The target is an AMIN-like domain-containing protein from Solirubrobacterales, possibly a single domain of it, with the sequence: MVKFLPKGLVVAVALLPAFTTAPKTASPRGDAALLYDATVGCHPTFDRFVIRARYSVPGYDVRYVGRIVAAPSGRPVSLLGTKRIRVAFNLAGGHNNVGTNLLAGILTPRCPNLVQVKETGDYEGTVSFGLGVRRMSGFRVFELTNPTRVVIDVAH

The starting design is a helical minibinder of 86 residues: QSLAERLKSEADALMAKAQAAIERFPGEPKGVSTLKYIQELIADIQKDVAAAGDDQAALEDLEEDLENVQENFAEVMEIEEEKERQ

The site on the target combines strand residues (T82, K83, R84, V115, K118) with loop residues (G66, S78 to G81, R110, R134), and it is rich in positive charge. The binder meets it with helix 2, which faces L80, R110 and R134, and helix 3, which runs along L79 to R84 and reaches K118. Every structure and every verdict on binding here comes from computation, and none from experiment. Each mutant is compared with its parent, the best design up to that point.

## Mutant 1: E40R

E40, on the binder's helix 2, forms a salt bridge with the target's R134. E40R reverses its charge. The mutant underperforms in silico, and no reliable bound structure emerges. The likely cause is that an attractive pair has become two arginines facing each other. The starting design remains the parent.

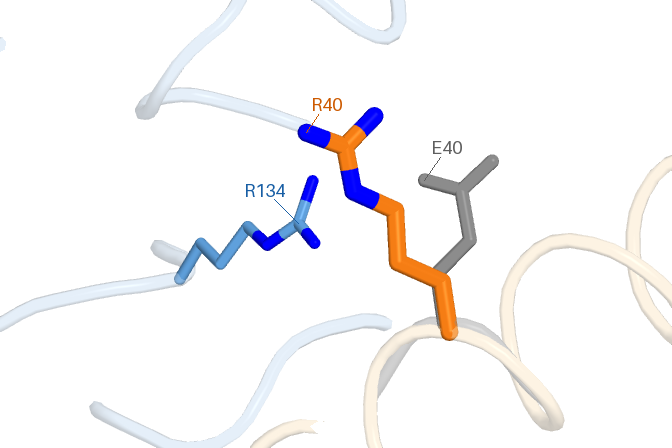
E40R overlaid on the parent's pose beside R134, with the old side chain in gray, the new one in orange and target residues in blue. Here and below, any dashes link polar atoms that lie close in one sampled model; the text goes by what most predictions agree on, which may be fewer bonds.

## Mutant 2: D65Q and E71Y

Both mutations remove an acid from the binder's helix 3. D65 lies against the target's T82 and K83 and pairs with the lysine's charge, while E71 only grazes R67 and S78. In the prediction the mutant comes out behind, with its placement uncertain. Losing negative charge beside a basic surface could explain this, as could the added bulk, but the two mutations cannot be judged separately.

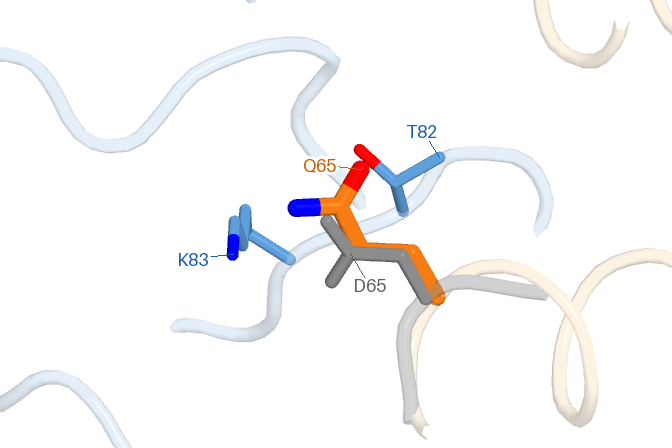
D65Q overlaid on the parent's pose, with the target's T82 and K83.

## Mutant 3: D65E

D65E keeps the charge that pairs with the target's K83 and lengthens the side chain by one methylene. This mutant underperforms the parent in silico and yields no trustworthy pose. Charge alone evidently does not satisfy position 65. Aspartate already rests against T82 and K83, so a longer side chain probably has too little room.

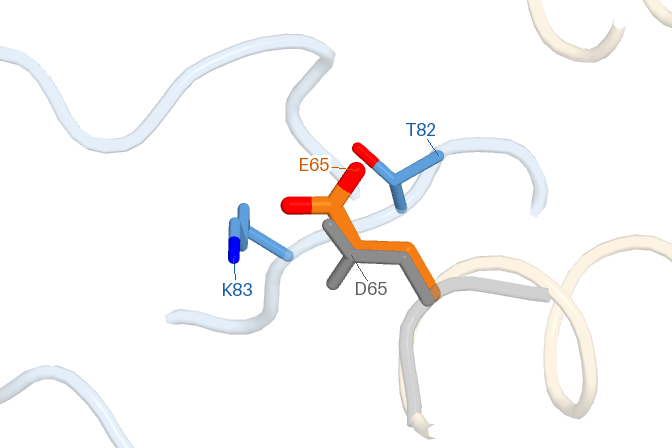
D65E overlaid on the parent's pose, next to the target's T82 and K83.

## Mutant 4: V69Y

V69, on helix 3, makes only glancing contact with the target's T82. V69Y puts a large aromatic ring in its place. The prediction leaves mutant and parent about level.

Y69 settles against L80 and the binder shifts. Its K30 now meets the target's L107, and its T34 trades a hydrogen bond with R110 for one with T108. The E40 salt bridge to R134 and the contact of L41 with G81 are lost. Gains and losses appear to cancel, and the parent stays.

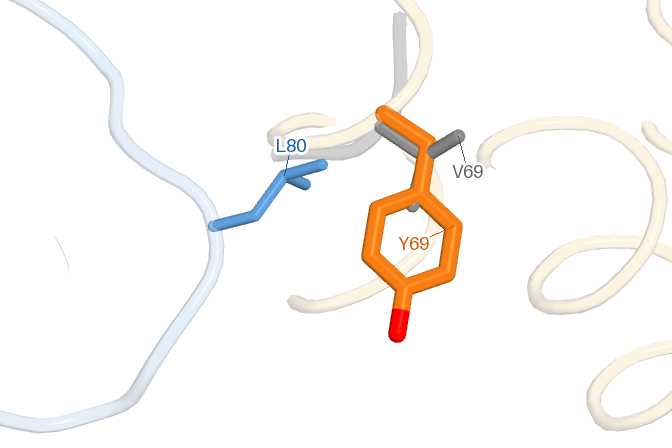
V69Y beside the target's L80, with the parent overlaid on the mutant's pose.

## Mutant 5: V69L and E71Y

These mutations enlarge two binder residues that hardly reach the target: V69 near T82, and E71 near R67 and S78. The pair comes out behind in the prediction, and its binding mode is unresolved. E71Y has now appeared in two unfavorable mutants, which casts suspicion on it, but neither tests it alone.

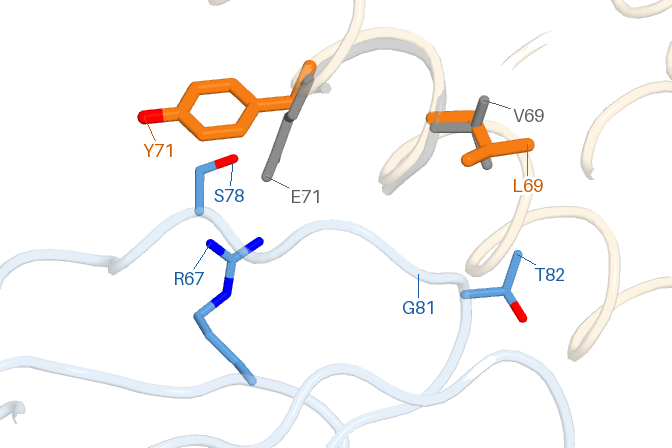
V69L and E71Y overlaid on the parent's pose, with the target's R67, S78, G81 and T82.

## Mutant 6: Y37F

Y37, on helix 2, rests on the target's L80 and V115. Y37F removes its hydroxyl and keeps the ring. The mutant outperforms the parent in silico by a wide margin.

F37 touches the same two residues, so the contacts alone do not explain the gain. Plausibly the hydroxyl, which has no hydrogen-bond partner on the target, is costly to bury against a nonpolar patch. Y37F is carried forward in the new parent.

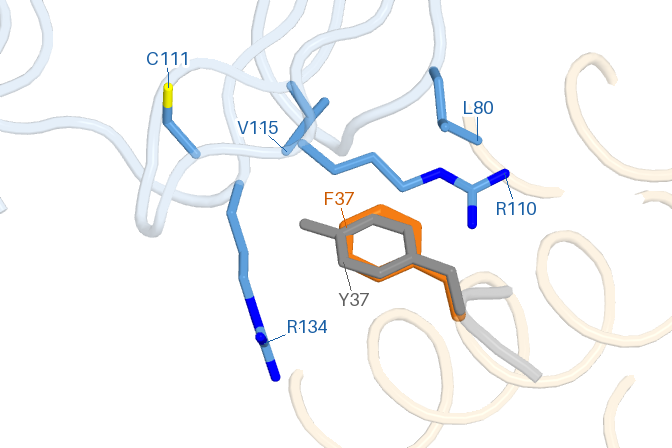
Y37F among the target's L80, R110, C111, V115 and R134.

## Mutant 7: L41V

The binder's L41 lies across the target's G81, T82 and R134. L41V keeps it hydrophobic but shortens it. The mutant comes out far behind in the prediction, without a dependable pose. Glycine has no side chain to offer, so the binder must supply the reach, and valine probably falls short. Its branching next to the backbone also suits a helix less well.

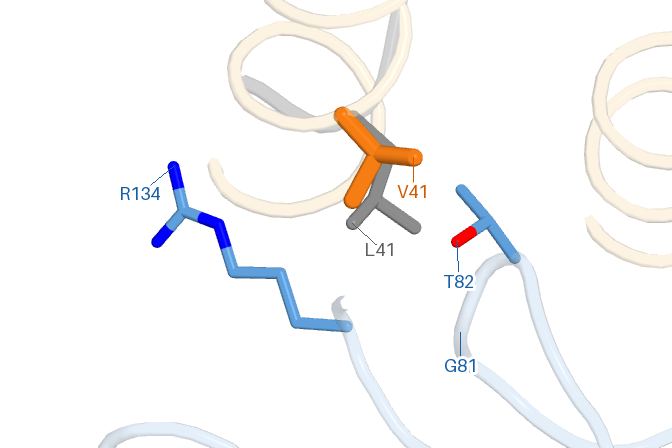
L41V overlaid on the parent's pose, near the target's G81, T82 and R134.

## Mutant 8: D44N and D65Q

D44, on helix 2, forms a salt bridge with the target's R134, and D65 forms one with K83 while touching T82. Both become neutral amides. In silico the mutant underperforms badly, and the model cannot place it with confidence. Removing a charge pair from each helix is a plausible cause, and glutamine also brings the extra length that fared poorly in D65E. Neither mutation can be singled out.

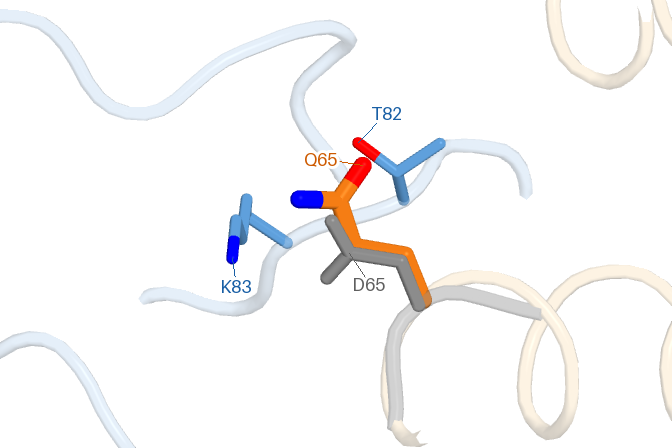
D65Q overlaid on the parent's pose, beside the target's T82 and K83.

## Mutant 9: N72D

N72, on helix 3, hydrogen-bonds to the target's backbone at L79 and G81 and leans on L80. N72D keeps the shape but turns the amide into a carboxylate. The prediction puts this mutant far behind.

D72 retains the L80 contact and a bond to G81, and it gains a salt bridge with R84, while the binder's E75 gains a hydrogen bond to S78. The bond to L79 disappears. Asparagine can both donate and accept hydrogen bonds, whereas aspartate only accepts, and a new charge pair apparently cannot repay that poorer match to the backbone.

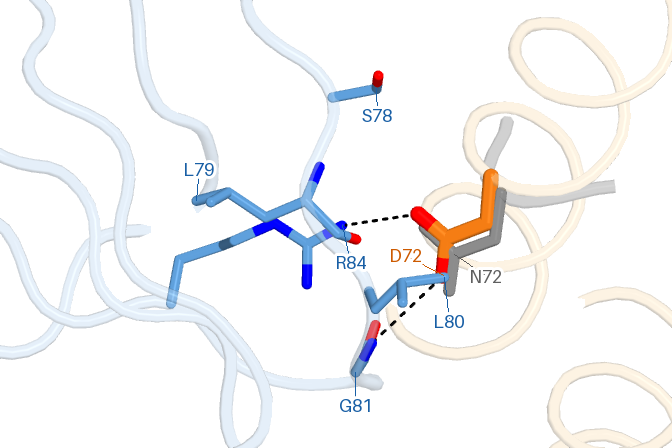
N72D with the target's S78 to G81 and R84.

## Mutant 10: D61S

D61, on helix 3, forms a salt bridge with the target's K83. D61S replaces the acid with a small neutral hydroxyl. The mutant comes out far ahead in the prediction.

S61 hydrogen-bonds to K83 through both its side chain and its backbone. The binder's E71 gains a salt bridge with R84, and D65 keeps its charge pairing with K83 but no longer presses against it. The smaller residue may let the lysine and the helix settle into a better arrangement. D61S joins Y37F in the parent.

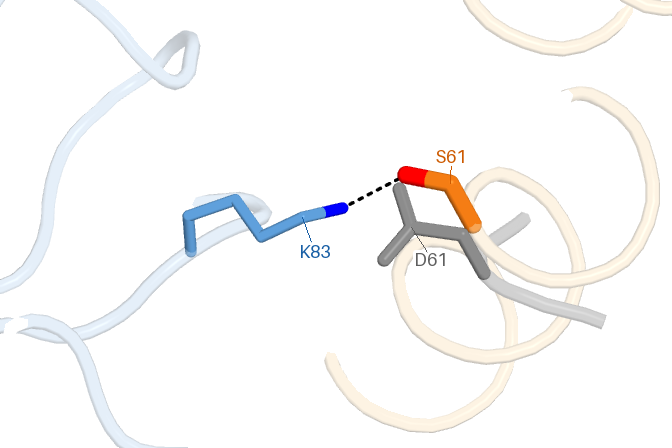
D61S beside the target's K83.

## Mutant 11: S61E

S61E exchanges the serine that hydrogen-bonds to the target's K83 for a long acid. It underperforms heavily in silico.

E61 scarcely reaches K83. The binder's E64 now touches G66 and D65 presses on K83 again, while N68 loses its packing on T82 and E71 its salt bridge with R84. With both acids predicted to do worse than serine, close hydrogen bonding seems to matter more here than charge. S61 is retained.

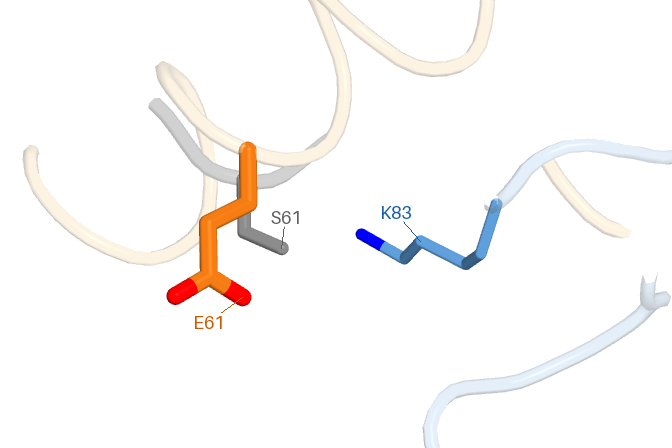
S61E beside the target's K83.

## Mutant 12: L41H and D65E

In the parent, L41 contacts the target's G81 and R134, and D65 touches T82 and pairs with K83. The mutations introduce a polar ring and a longer acid. Together they come out far behind in the prediction, leaving no credible pose. D65E was already unfavorable alone in the starting design, so the effect of histidine is unknown, although it may be a poor substitute for leucine's nonpolar surface.

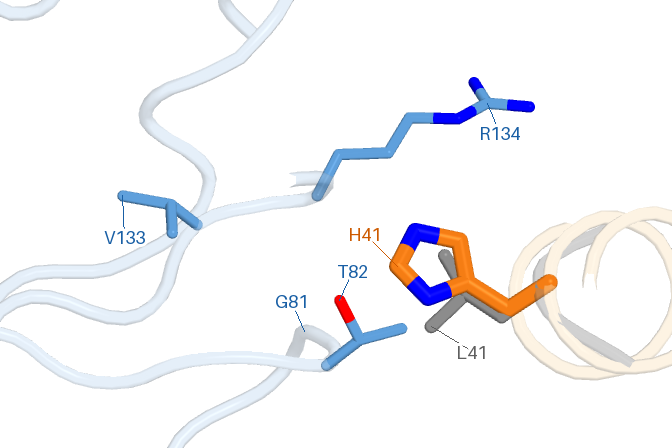
L41H overlaid on the parent's pose, with the target's G81, T82, V133 and R134.

## Mutant 13: E40K

E40K places a flexible, positive side chain where the binder's glutamate pairs with the target's R134. The mutant underperforms in silico by a large margin.

K40 hardly meets R134, and the binder's E71 loses its salt bridge with R84. New contacts from F37 to R134 and from E75 to S78 do not compensate. As with E40R, repulsion in place of attraction is the likely explanation.

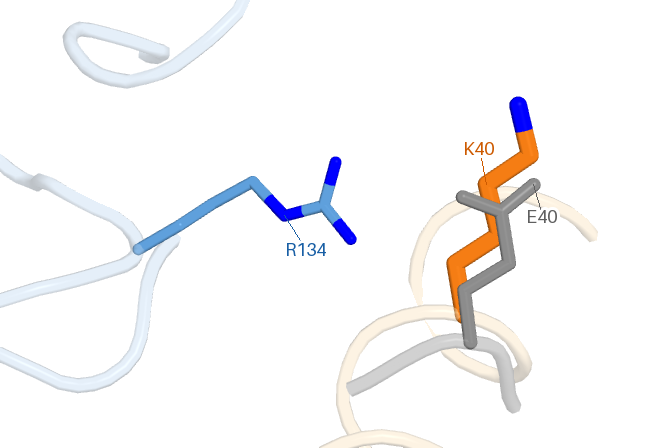
E40K beside the target's R134.

## Mutant 14: Q1M

Q1, at the binder's N-terminus, has no lasting contact with the target. With Q1M, the mutant performs about the same as the parent in silico. Methionine makes no steady contact either, as suits a position away from the interface, and the mutation is not kept.

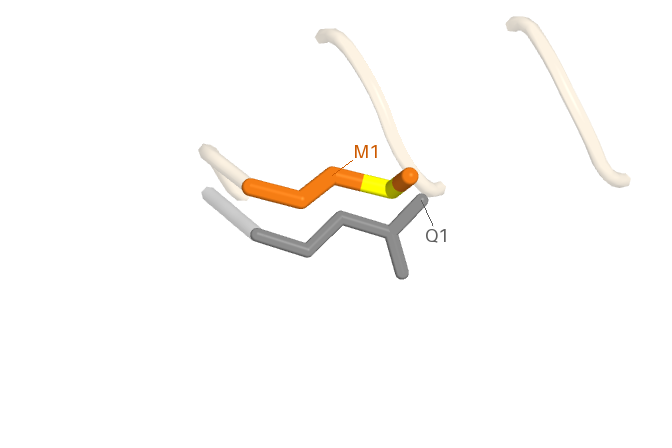
Q1M, with no target residue close enough to be drawn.

## Mutant 15: A20K and E71D

A20 sits on helix 1, clear of the target, while E71 forms a salt bridge with the target's R84. The mutations add a lysine and shorten the acid. The result is roughly a tie in the prediction. K20 stays off the interface and D71 still pairs with R84, which suggests that either acid can serve at this position. The parent is unchanged.

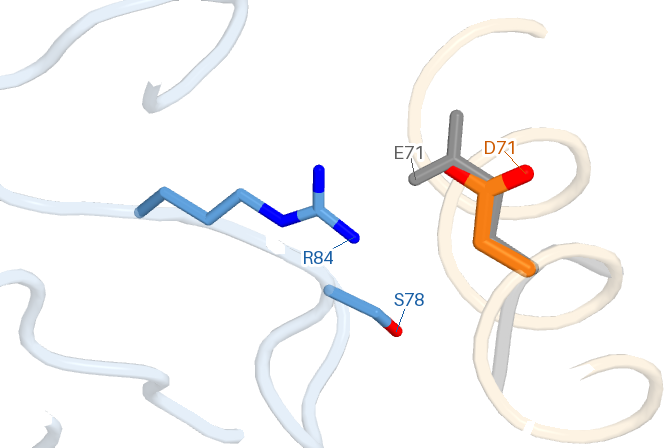
E71D with the target's S78 and R84.

## Mutant 16: D65L

D65L puts a hydrophobic side chain where aspartate touches the target's T82 and pairs with K83. The mutant comes out far behind in the prediction, and no convincing complex forms. Leucine is bulkier and offers the lysine neither a charge nor a hydrogen bond, so it probably fails on both fit and polarity.

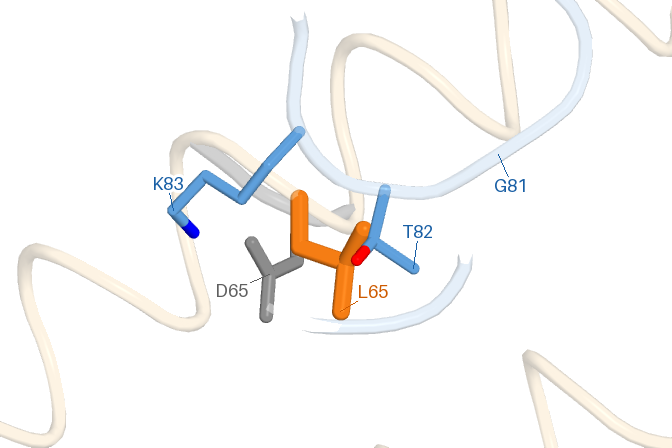
D65L overlaid on the parent's pose, near the target's G81, T82 and K83.

## Mutant 17: E40Y

E40Y replaces the acidic partner of the target's R134 with a neutral aromatic residue. In silico it underperforms the parent. Y40 does lie against R134, but that contact seems to be worth less than the salt bridge. Arginine, lysine and tyrosine all trail glutamate here, which points to a need for negative charge.

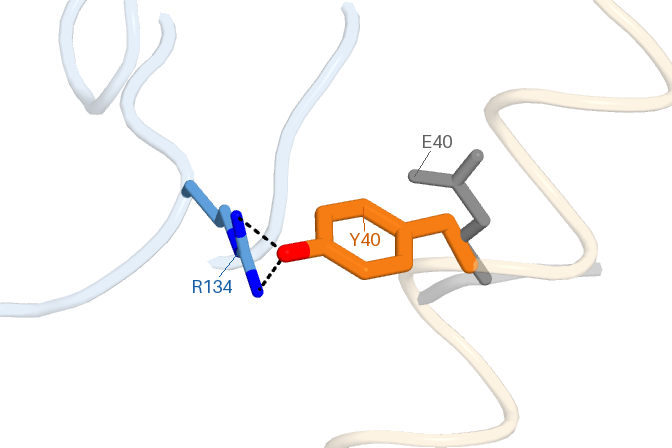
E40Y beside the target's R134.

## Mutant 18: K30E and D65S

K30, on helix 2, has no steady contact with the target, while D65 touches T82 and pairs with K83. One mutation reverses a charge, and the other exchanges an acid for a small hydroxyl. The mutant comes out ahead in the prediction.

S65 keeps the T82 contact and hydrogen-bonds to K83, consistent with a preference for short polar side chains at this position. E30 makes no steady contact, but it could help through longer-range attraction to the basic site. The credit cannot be divided, and both mutations are kept.

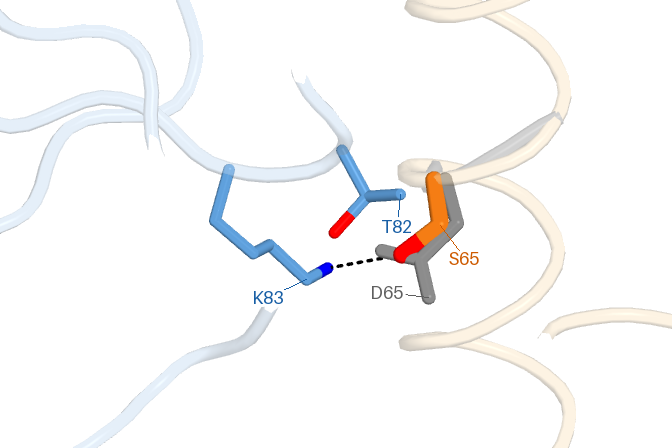
D65S with the target's T82 and K83.

## What the target favors

Mutant 18 is the best design overall. It carries K30E, Y37F, D61S and D65S, and it far outperforms the starting design in silico, with a confidently predicted interface.

Its sequence is: QSLAERLKSEADALMAKAQAAIERFPGEPEGVSTLKFIQELIADIQKDVAAAGDDQAALESLEESLENVQENFAEVMEIEEEKERQ

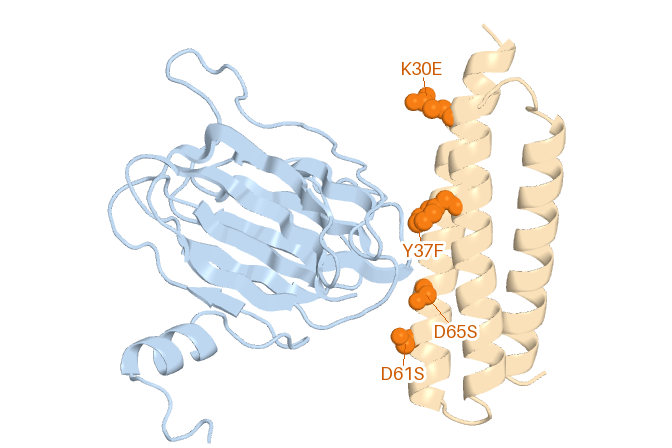
The final complex, with the target in pale blue, the binder in pale orange and the side chains that differ from the start as orange spheres.

On the binder's helix 2, the predictions favor phenylalanine at 37, over the target's L80 and V115, and leucine at 41, reaching G81, T82 and R134. They favor an acid at 40 to pair with R134. D44 shares that arginine, and S33 and T34 hydrogen-bond to R110, though none of these three is tested alone.

On helix 3, the predictions favor short polar side chains facing the target's K83: serine at 61, and serine or aspartate at 65. In the final model, the binder's E64 supplies the salt bridge to that lysine. Position 72 does better with an amide than an acid against the backbone of L79 and G81, and position 71 appears to accept either acid opposite R84. The unmutated N68 and E75 extend the interface, N68 to T82 and R84, and E75 to K118.

The predictions argue against positive charge or tyrosine at 40, a ring hydroxyl at 37, valine at 41, acids at 61 and 72, and long or nonpolar side chains at 65. Although the site is basic, an acid is favored only where its size and hydrogen bonding also fit.